Client: How does a nanobody grip a site where greasy helical side chains lie among charged and polar ones, beside an arginine-rich tail? My target is a glycosyl transferase family 3 N-terminal domain-containing protein.

Target sequence: MTGDTVDPKGLIAEAYRIEGITPAECRSIFLDWALSVPTGVDARALVAVLLSRHGAPGHPMTTVLRDGLDEAGAPRRRGGRGGRRR

Starting nanobody: QVQLVESGGGMVQPGGSLRLSCAASGFTFRDYDMSWVRRAPGKGPEWVSTILWFRGNTYYADSVKGRFTISRDNAKNTLYLQMNSLKPEDTALYYCARLAMLGGGGFGFDHWGQGTQVTVSS

Consultant: It has to cover nonpolar surface while leaving polar groups either a partner or access to water. In the starting model, CDR2, the second binding loop, lies along the target helix from Ala24 to Leu35. CDR1 meets target Ser28 and Leu31, and CDR3 meets Arg27, Phe30 and Leu31. Numbering is sequential along each chain, without an antibody scheme. All structures and binding effects here are computed, with no experimental test behind them.

Client: What does Arg55Gly do in the binder's CDR2?

Consultant: It brings a large predicted loss. Arg55 forms a salt bridge with target Glu14, whereas the glycine candidate has no reliable pose. Removing the whole side chain may leave this spot uncovered or loosen the loop. The starting design remains the current lead.

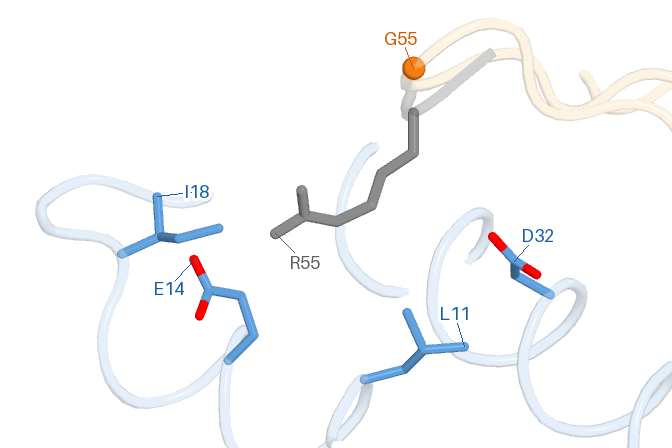
Arg55Gly on the earlier pose, with the old side chain gray, the new residue orange, and target Leu11, Glu14, Ile18 and Asp32 blue. Only one of the repeated predictions is pictured each time, with dashes for its possible hydrogen bonds; some don't hold up in repeat predictions, and the text doesn't count them.

Client: How about Trp53Leu/Met101Phe?

Consultant: That is a predicted loss. In CDR2, Leu53 keeps tryptophan's contacts with target Ala24, Glu25 and Ser28 and adds a backbone hydrogen bond to Ser28. In CDR3, Phe101 keeps target Arg27 and Phe30 and reaches Asp67. However, the binder shifts, and its Thr50, Phe54 and Asn57 each give up some packing, which may outweigh the additions.

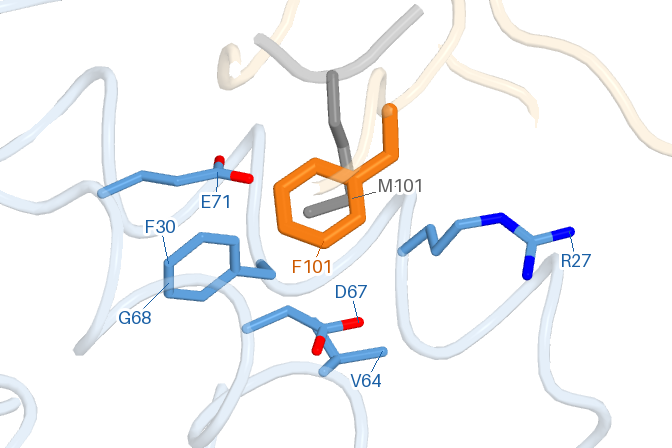
Met101Phe near target Arg27, Phe30 and Asp67, with the old binder on the new pose.

Client: And Arg55Gly/Met101Phe?

Consultant: The predicted loss is large. The swaps remove the salt bridge to target Glu14 and replace the methionine lying against Arg27 and Phe30, and the resulting complex is too uncertain to read. Arg55Gly alone is similarly costly, so Phe101 need not be responsible.

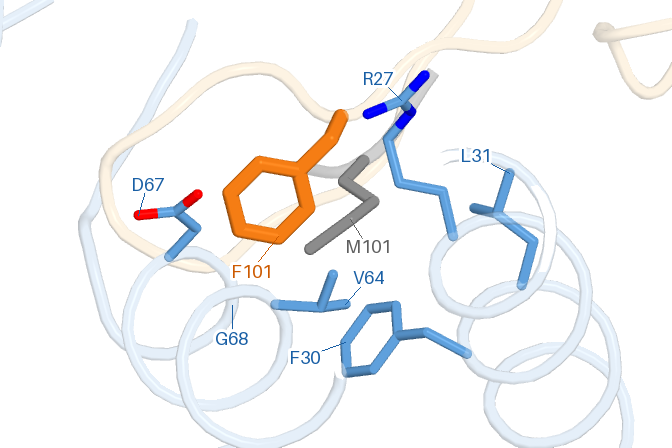
Met101Phe on the earlier pose, near target Arg27, Phe30 and Leu31.

Client: What happens with Asp33Gly/Asn57His?

Consultant: A predicted loss follows. In the current lead, CDR1's Asp33 hydrogen-bonds to target Ser28, and CDR2's Asn57 to target Asp32. Glycine cannot make a side-chain bond and histidine has a different shape from asparagine, but without a dependable pose, either could be the cause.

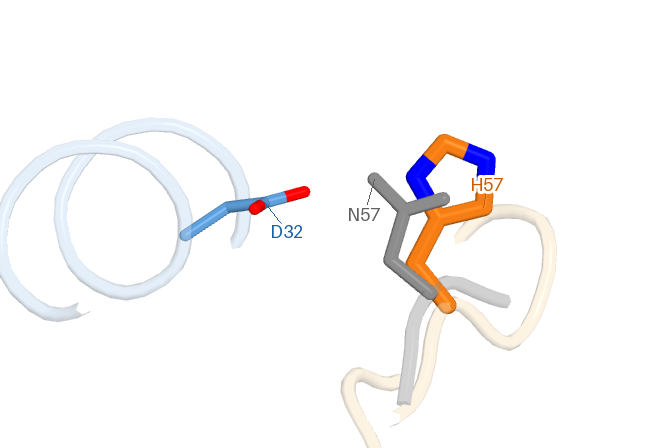
Asn57His on the earlier pose, beside target Asp32.

Client: How does Phe54Tyr/Leu102Tyr fare?

Consultant: It shows a large predicted loss and cannot be placed with confidence. CDR2's Phe54 nestles against target Ile18, Glu25 and Ile29, while CDR3's Leu102 has no steady partner. A hydroxyl could be costly to bury among those isoleucines, although the paired swap leaves that unproven.

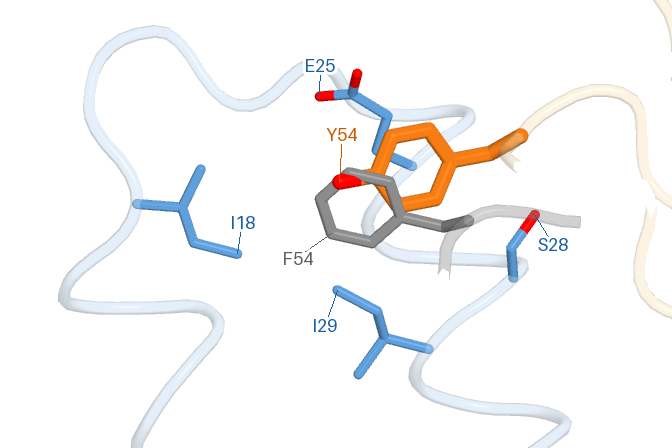
Phe54Tyr among target Ile18, Glu25, Ser28 and Ile29.

Client: What about Leu52Asp/Trp53Phe/Gly106Phe?

Consultant: This candidate takes a large predicted loss, with no trustworthy pose. Beforehand, binder Leu52 lies against target Leu31, Asp32 and Leu35, Trp53 covers the helix near Ala24, and Gly106 has no regular contact. I suspect the aspartate, which would put negative charge beside two leucines and another acid.

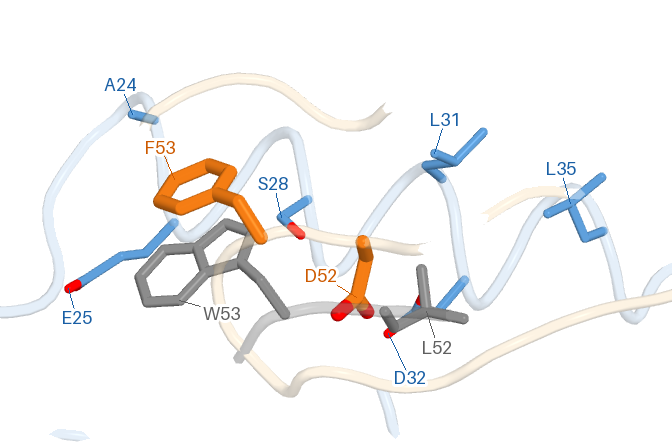
Leu52Asp/Trp53Phe along target Ala24, Glu25, Ser28, Leu31, Asp32 and Leu35.

Client: And Leu99Ile, in CDR3?

Consultant: Predicted binding is essentially unchanged. Both isomers touch target Leu31 despite a shift in pose, so this contact seems to tolerate either branching pattern. The swap is not kept.

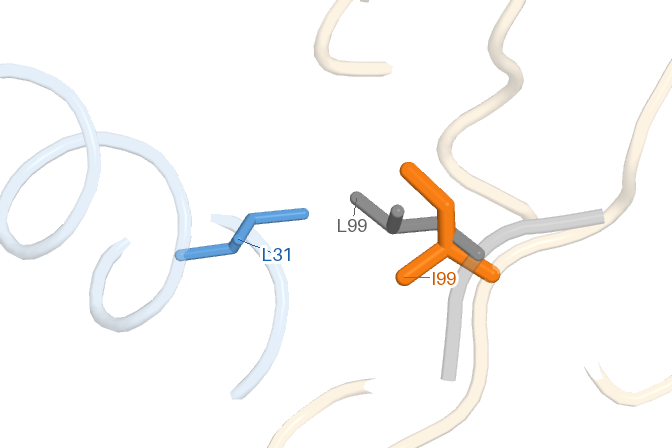
Leu99Ile beside target Leu31, with the old binder on the new pose.

Client: What comes of Trp53Phe/Met101Tyr/Phe109Tyr?

Consultant: A predicted gain makes this the current lead. Phe53 covers target Ala24, Glu25 and Ser28 with a smaller ring than tryptophan's. Tyr101 keeps target Arg27 and trades packing against Phe30 for a hydrogen bond to Asp67, a natural partner for a hydroxyl. CDR3's position 109, previously unengaged, now meets target Gly82. The new bond may help, but the pose moves and no swap is isolated.

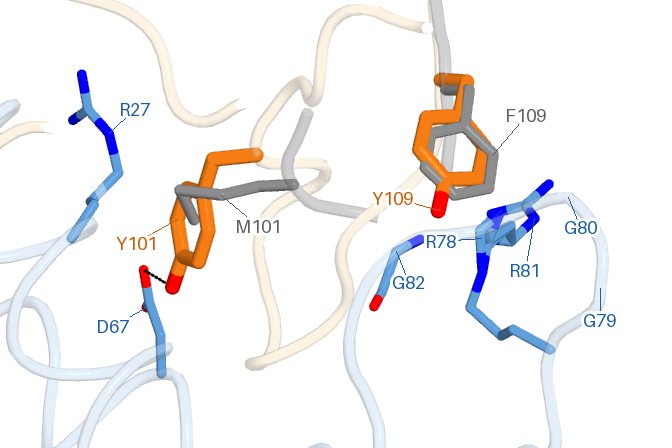
Met101Tyr/Phe109Tyr near target Arg27, Asp67 and Gly82, with the old binder on the new pose.

Client: On that background, what does Asn57Ser do?

Consultant: The prediction is about level. Serine preserves the hydrogen bond to target Asp32 but lacks asparagine's packing there, and the shifted binder brings framework Trp47 against target Arg81. A small hydrogen-bonding group may be enough here. The current lead keeps Asn57.

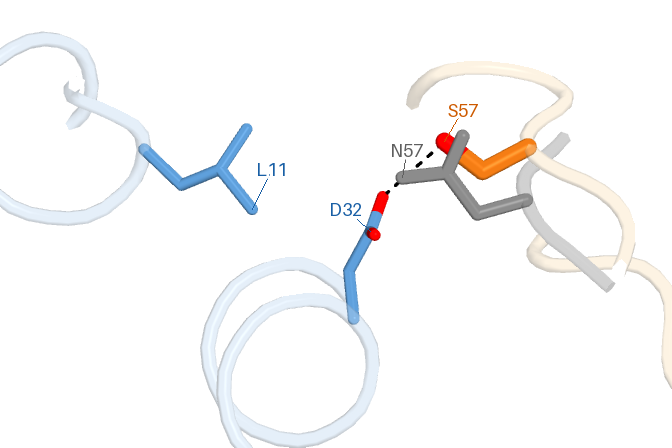
Asn57Ser near target Leu11 and Asp32.

Client: What about Asp33Leu?

Consultant: It causes a large predicted loss. Binder Asp33 touches target Ser28 and Leu31 and hydrogen-bonds to the serine; with leucine, no convincing pose emerges. Leucine might suit Leu31, but it offers the serine no polar partner and may crowd the site.

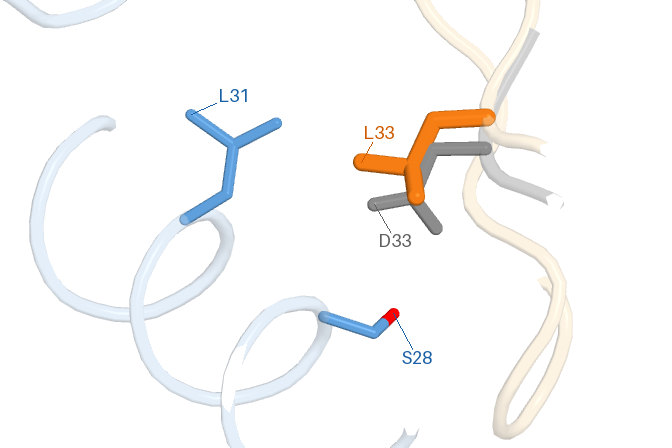
Asp33Leu beside target Ser28 and Leu31.

Client: How does Tyr101Pro/Leu102Arg/Tyr109Ile compare?

Consultant: It comes out as a predicted loss. Pro101 still meets target Arg27 but drops the hydrogen bond to Asp67, which Arg102 only grazes from a previously unengaged position. Ile109 loses tyrosine's contact with target Gly82. CDR3 appears to surrender more than it recovers.

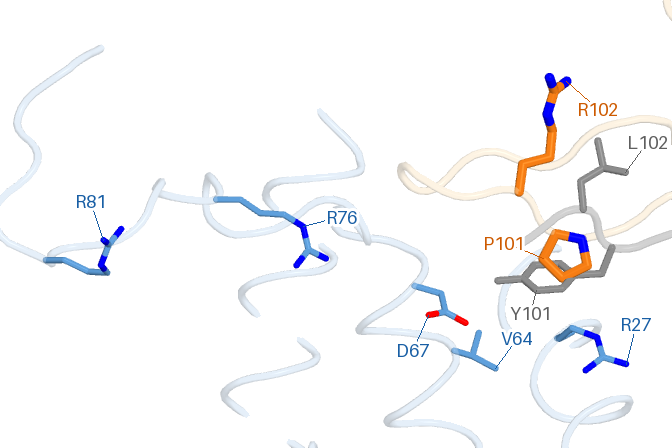
Tyr101Pro/Leu102Arg near target Arg27, Val64 and Asp67.

Client: And Tyr59His/Gly106Arg?

Consultant: The pair gives a predicted gain and is carried forward. In CDR2, His59 retains tyrosine's hydrogen bonds to the side chain and backbone of target Asp32, and its packing against Leu35 and Ser36, though not against Asp32. Position 106 goes from brushing target Glu71 to holding a positive charge near Arg76, which would normally repel. The pose shifts, and these contacts do not explain the gain.

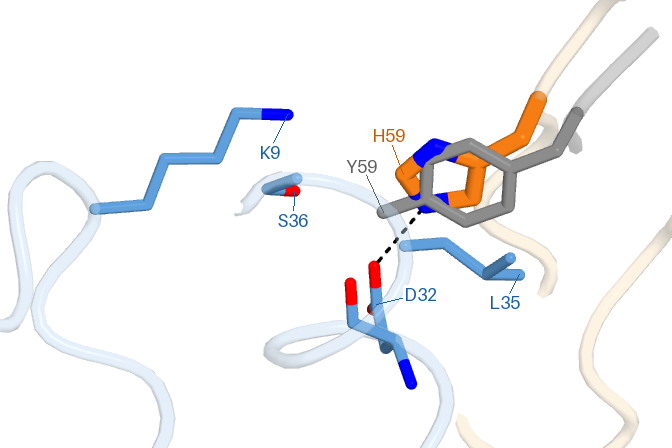
Tyr59His near target Lys9, Asp32, Leu35 and Ser36.

Client: What does Asp33Leu/His59Tyr/Tyr101Phe do?

Consultant: The result is a large predicted loss, with the binder's placement unresolved. It removes the groups that hydrogen-bond to target Ser28 and Asp67, and returns tyrosine to the position facing Asp32. Given its effect alone, Asp33Leu could be sufficient explanation.

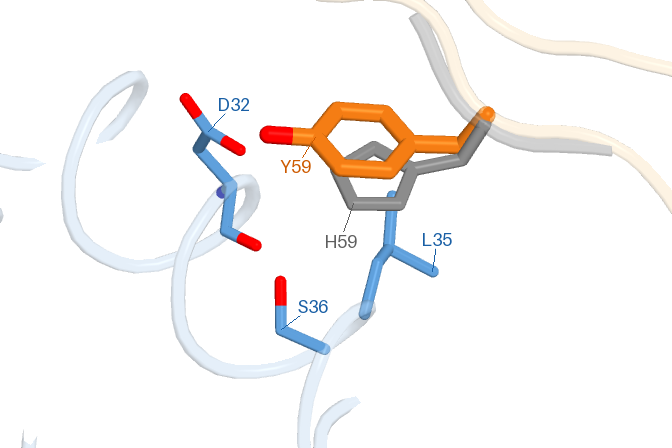
His59Tyr on the earlier pose, near target Asp32, Leu35 and Ser36.

Client: How about Leu102Arg/Arg106Phe/Asp110Gly, all in CDR3?

Consultant: Together they produce a predicted loss. Phe106 rests against target Arg76, replacing a pairing of like charges, while binder positions 102 and 110 have no steady contact before or after. That looks favorable locally, so the contacts leave the loss unexplained. The shifted pose or altered loop shape might matter.

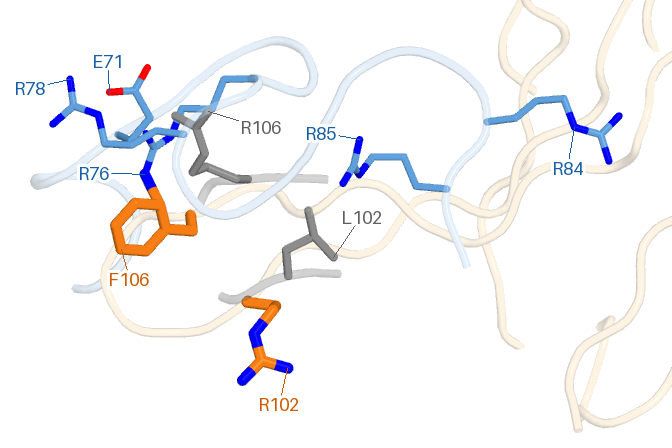
Leu102Arg/Arg106Phe with target Glu71, Arg76 and Arg78.

Client: What happens with Arg55Leu?

Consultant: It yields a predicted gain and becomes the current lead. The salt bridge to target Glu14 gives way to packing against Ile29, and as the pose adjusts, binder Phe54 reaches target Ile21. Set beside the glycine result, this suggests that position 55 needs a substantial side chain, and that nonpolar contact can more than repay an exposed salt bridge.

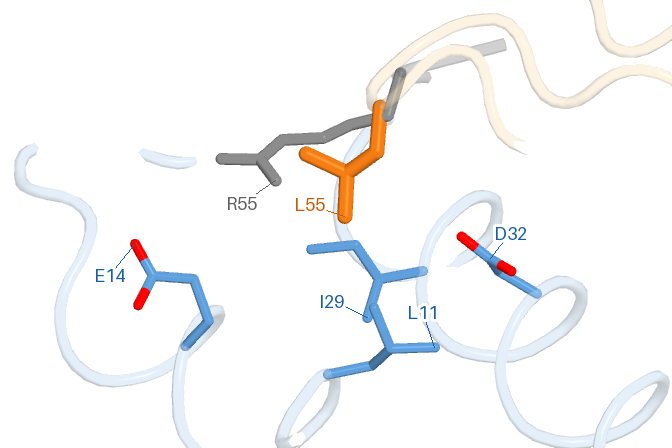
Arg55Leu among target Leu11, Glu14, Ile29 and Asp32.

Client: And Phe53Leu?

Consultant: There the predicted loss is large. Phenylalanine spans target Ala24, Glu25 and Ser28, whereas leucine holds only Ser28, through packing and a backbone hydrogen bond. Its neighbors suffer too: Phe54 loses target Ile21 and its own backbone bond to Ser28, and Leu55 leaves Ile29. The ring probably helps seat this whole stretch of CDR2.

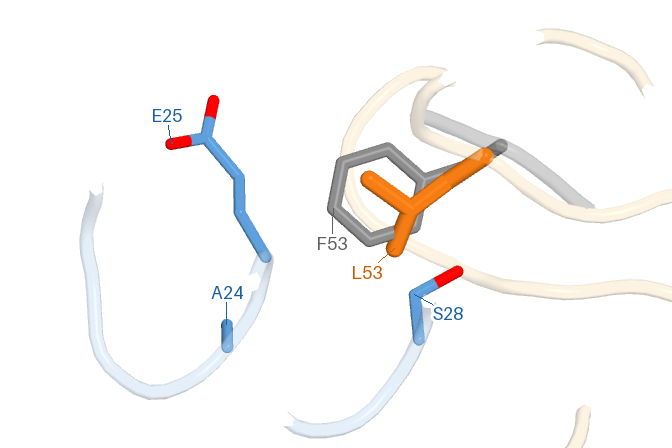
Phe53Leu beside target Ala24, Glu25 and Ser28.

Client: How does Leu52Asp/Phe107Leu fare?

Consultant: It suffers a large predicted loss, and no clear binding arrangement remains. In the current lead, Leu52 covers target Leu31 and Asp32, and CDR3's Phe107 covers Arg27 and Leu31. Charging one and shrinking the other may uncover Leu31 from both sides. Both candidates containing Leu52Asp fare badly, but neither tests it alone.

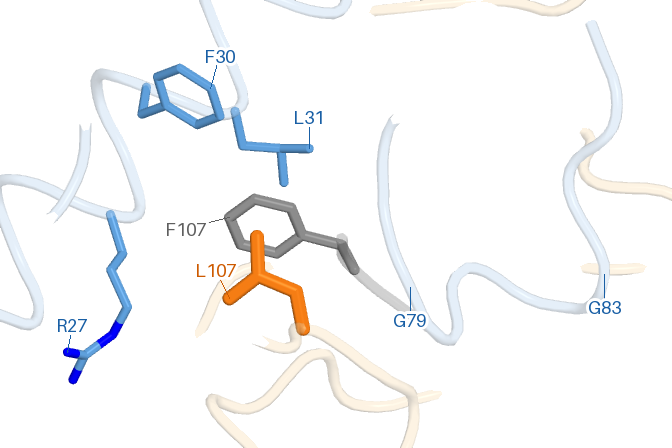
Phe107Leu near target Arg27, Phe30 and Leu31.

Client: What about Tyr101Gly/Gly104Leu/Tyr109Phe?

Consultant: That amounts to a predicted loss. Where binder Gly104 only skims target Asp67 and Gly68, Leu104 reaches Phe30, Ala43, Arg44 and Gly68, and binder Leu102 picks up Leu31. Yet Gly101 loses the bond to target Asp67 and most contact with Arg27, Phe107 also leaves Arg27, and position 109 loses its faint touch on the tail. The added packing apparently cannot make up for these.

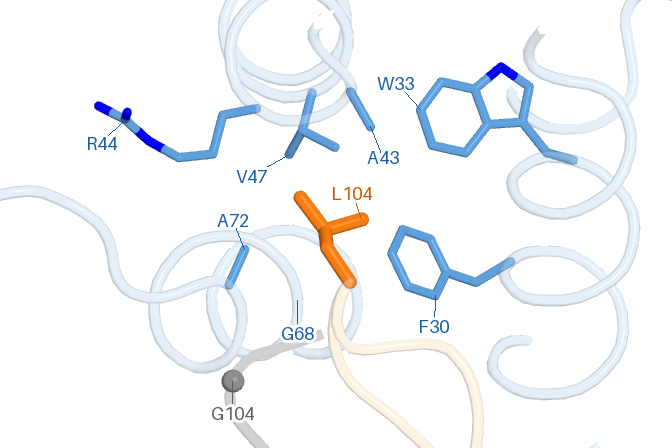
Gly104Leu near target Phe30, Ala43, Arg44 and Gly68, with the old binder on the new pose.

Client: Which design is best overall?

Consultant: The one carrying Trp53Phe/Arg55Leu/Tyr59His/Met101Tyr/Gly106Arg/Phe109Tyr, which shows a large predicted gain over the start and a confidently modeled interface.

Its sequence: QVQLVESGGGMVQPGGSLRLSCAASGFTFRDYDMSWVRRAPGKGPEWVSTILFFLGNTHYADSVKGRFTISRDNAKNTLYLQMNSLKPEDTALYYCARLAYLGGGRFGYDHWGQGTQVTVSS

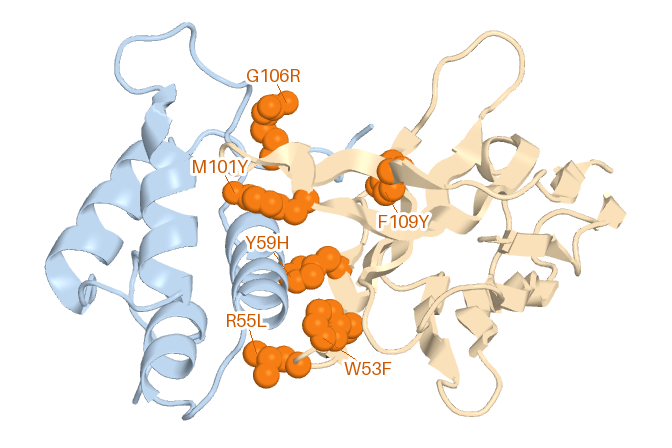
The whole final complex, with the target pale blue, the binder pale orange and side chains that differ from the start as orange spheres.

Client: So what does this target want from a binder?

Consultant: The predictions favor a nonpolar CDR2 surface: an aromatic ring at 53 over target Ala24, Glu25 and Ser28, with Phe54 and Leu55 against the patch formed by Ile18, Ile21 and Ile29. Binder Leu52, Phe107 and a leucine or isoleucine at 99 surround target Leu31.

They also favor matched polar partners: binder Asp33 for target Ser28, His59 and an asparagine or serine at 57 for target Asp32, and Tyr101 for target Asp67. Single swaps most clearly support the choices at 33, 53 and 55. His59, Tyr101, Arg106 and Tyr109 arrive only in groups, so their individual worth is uncertain.

The models argue against leucine at 33 or 53 and glycine at 55. With less certainty, they disfavor an acid at 52, a hydroxyl on the ring at 54, and giving up Tyr101's hydrogen bond, even in exchange for more packing elsewhere.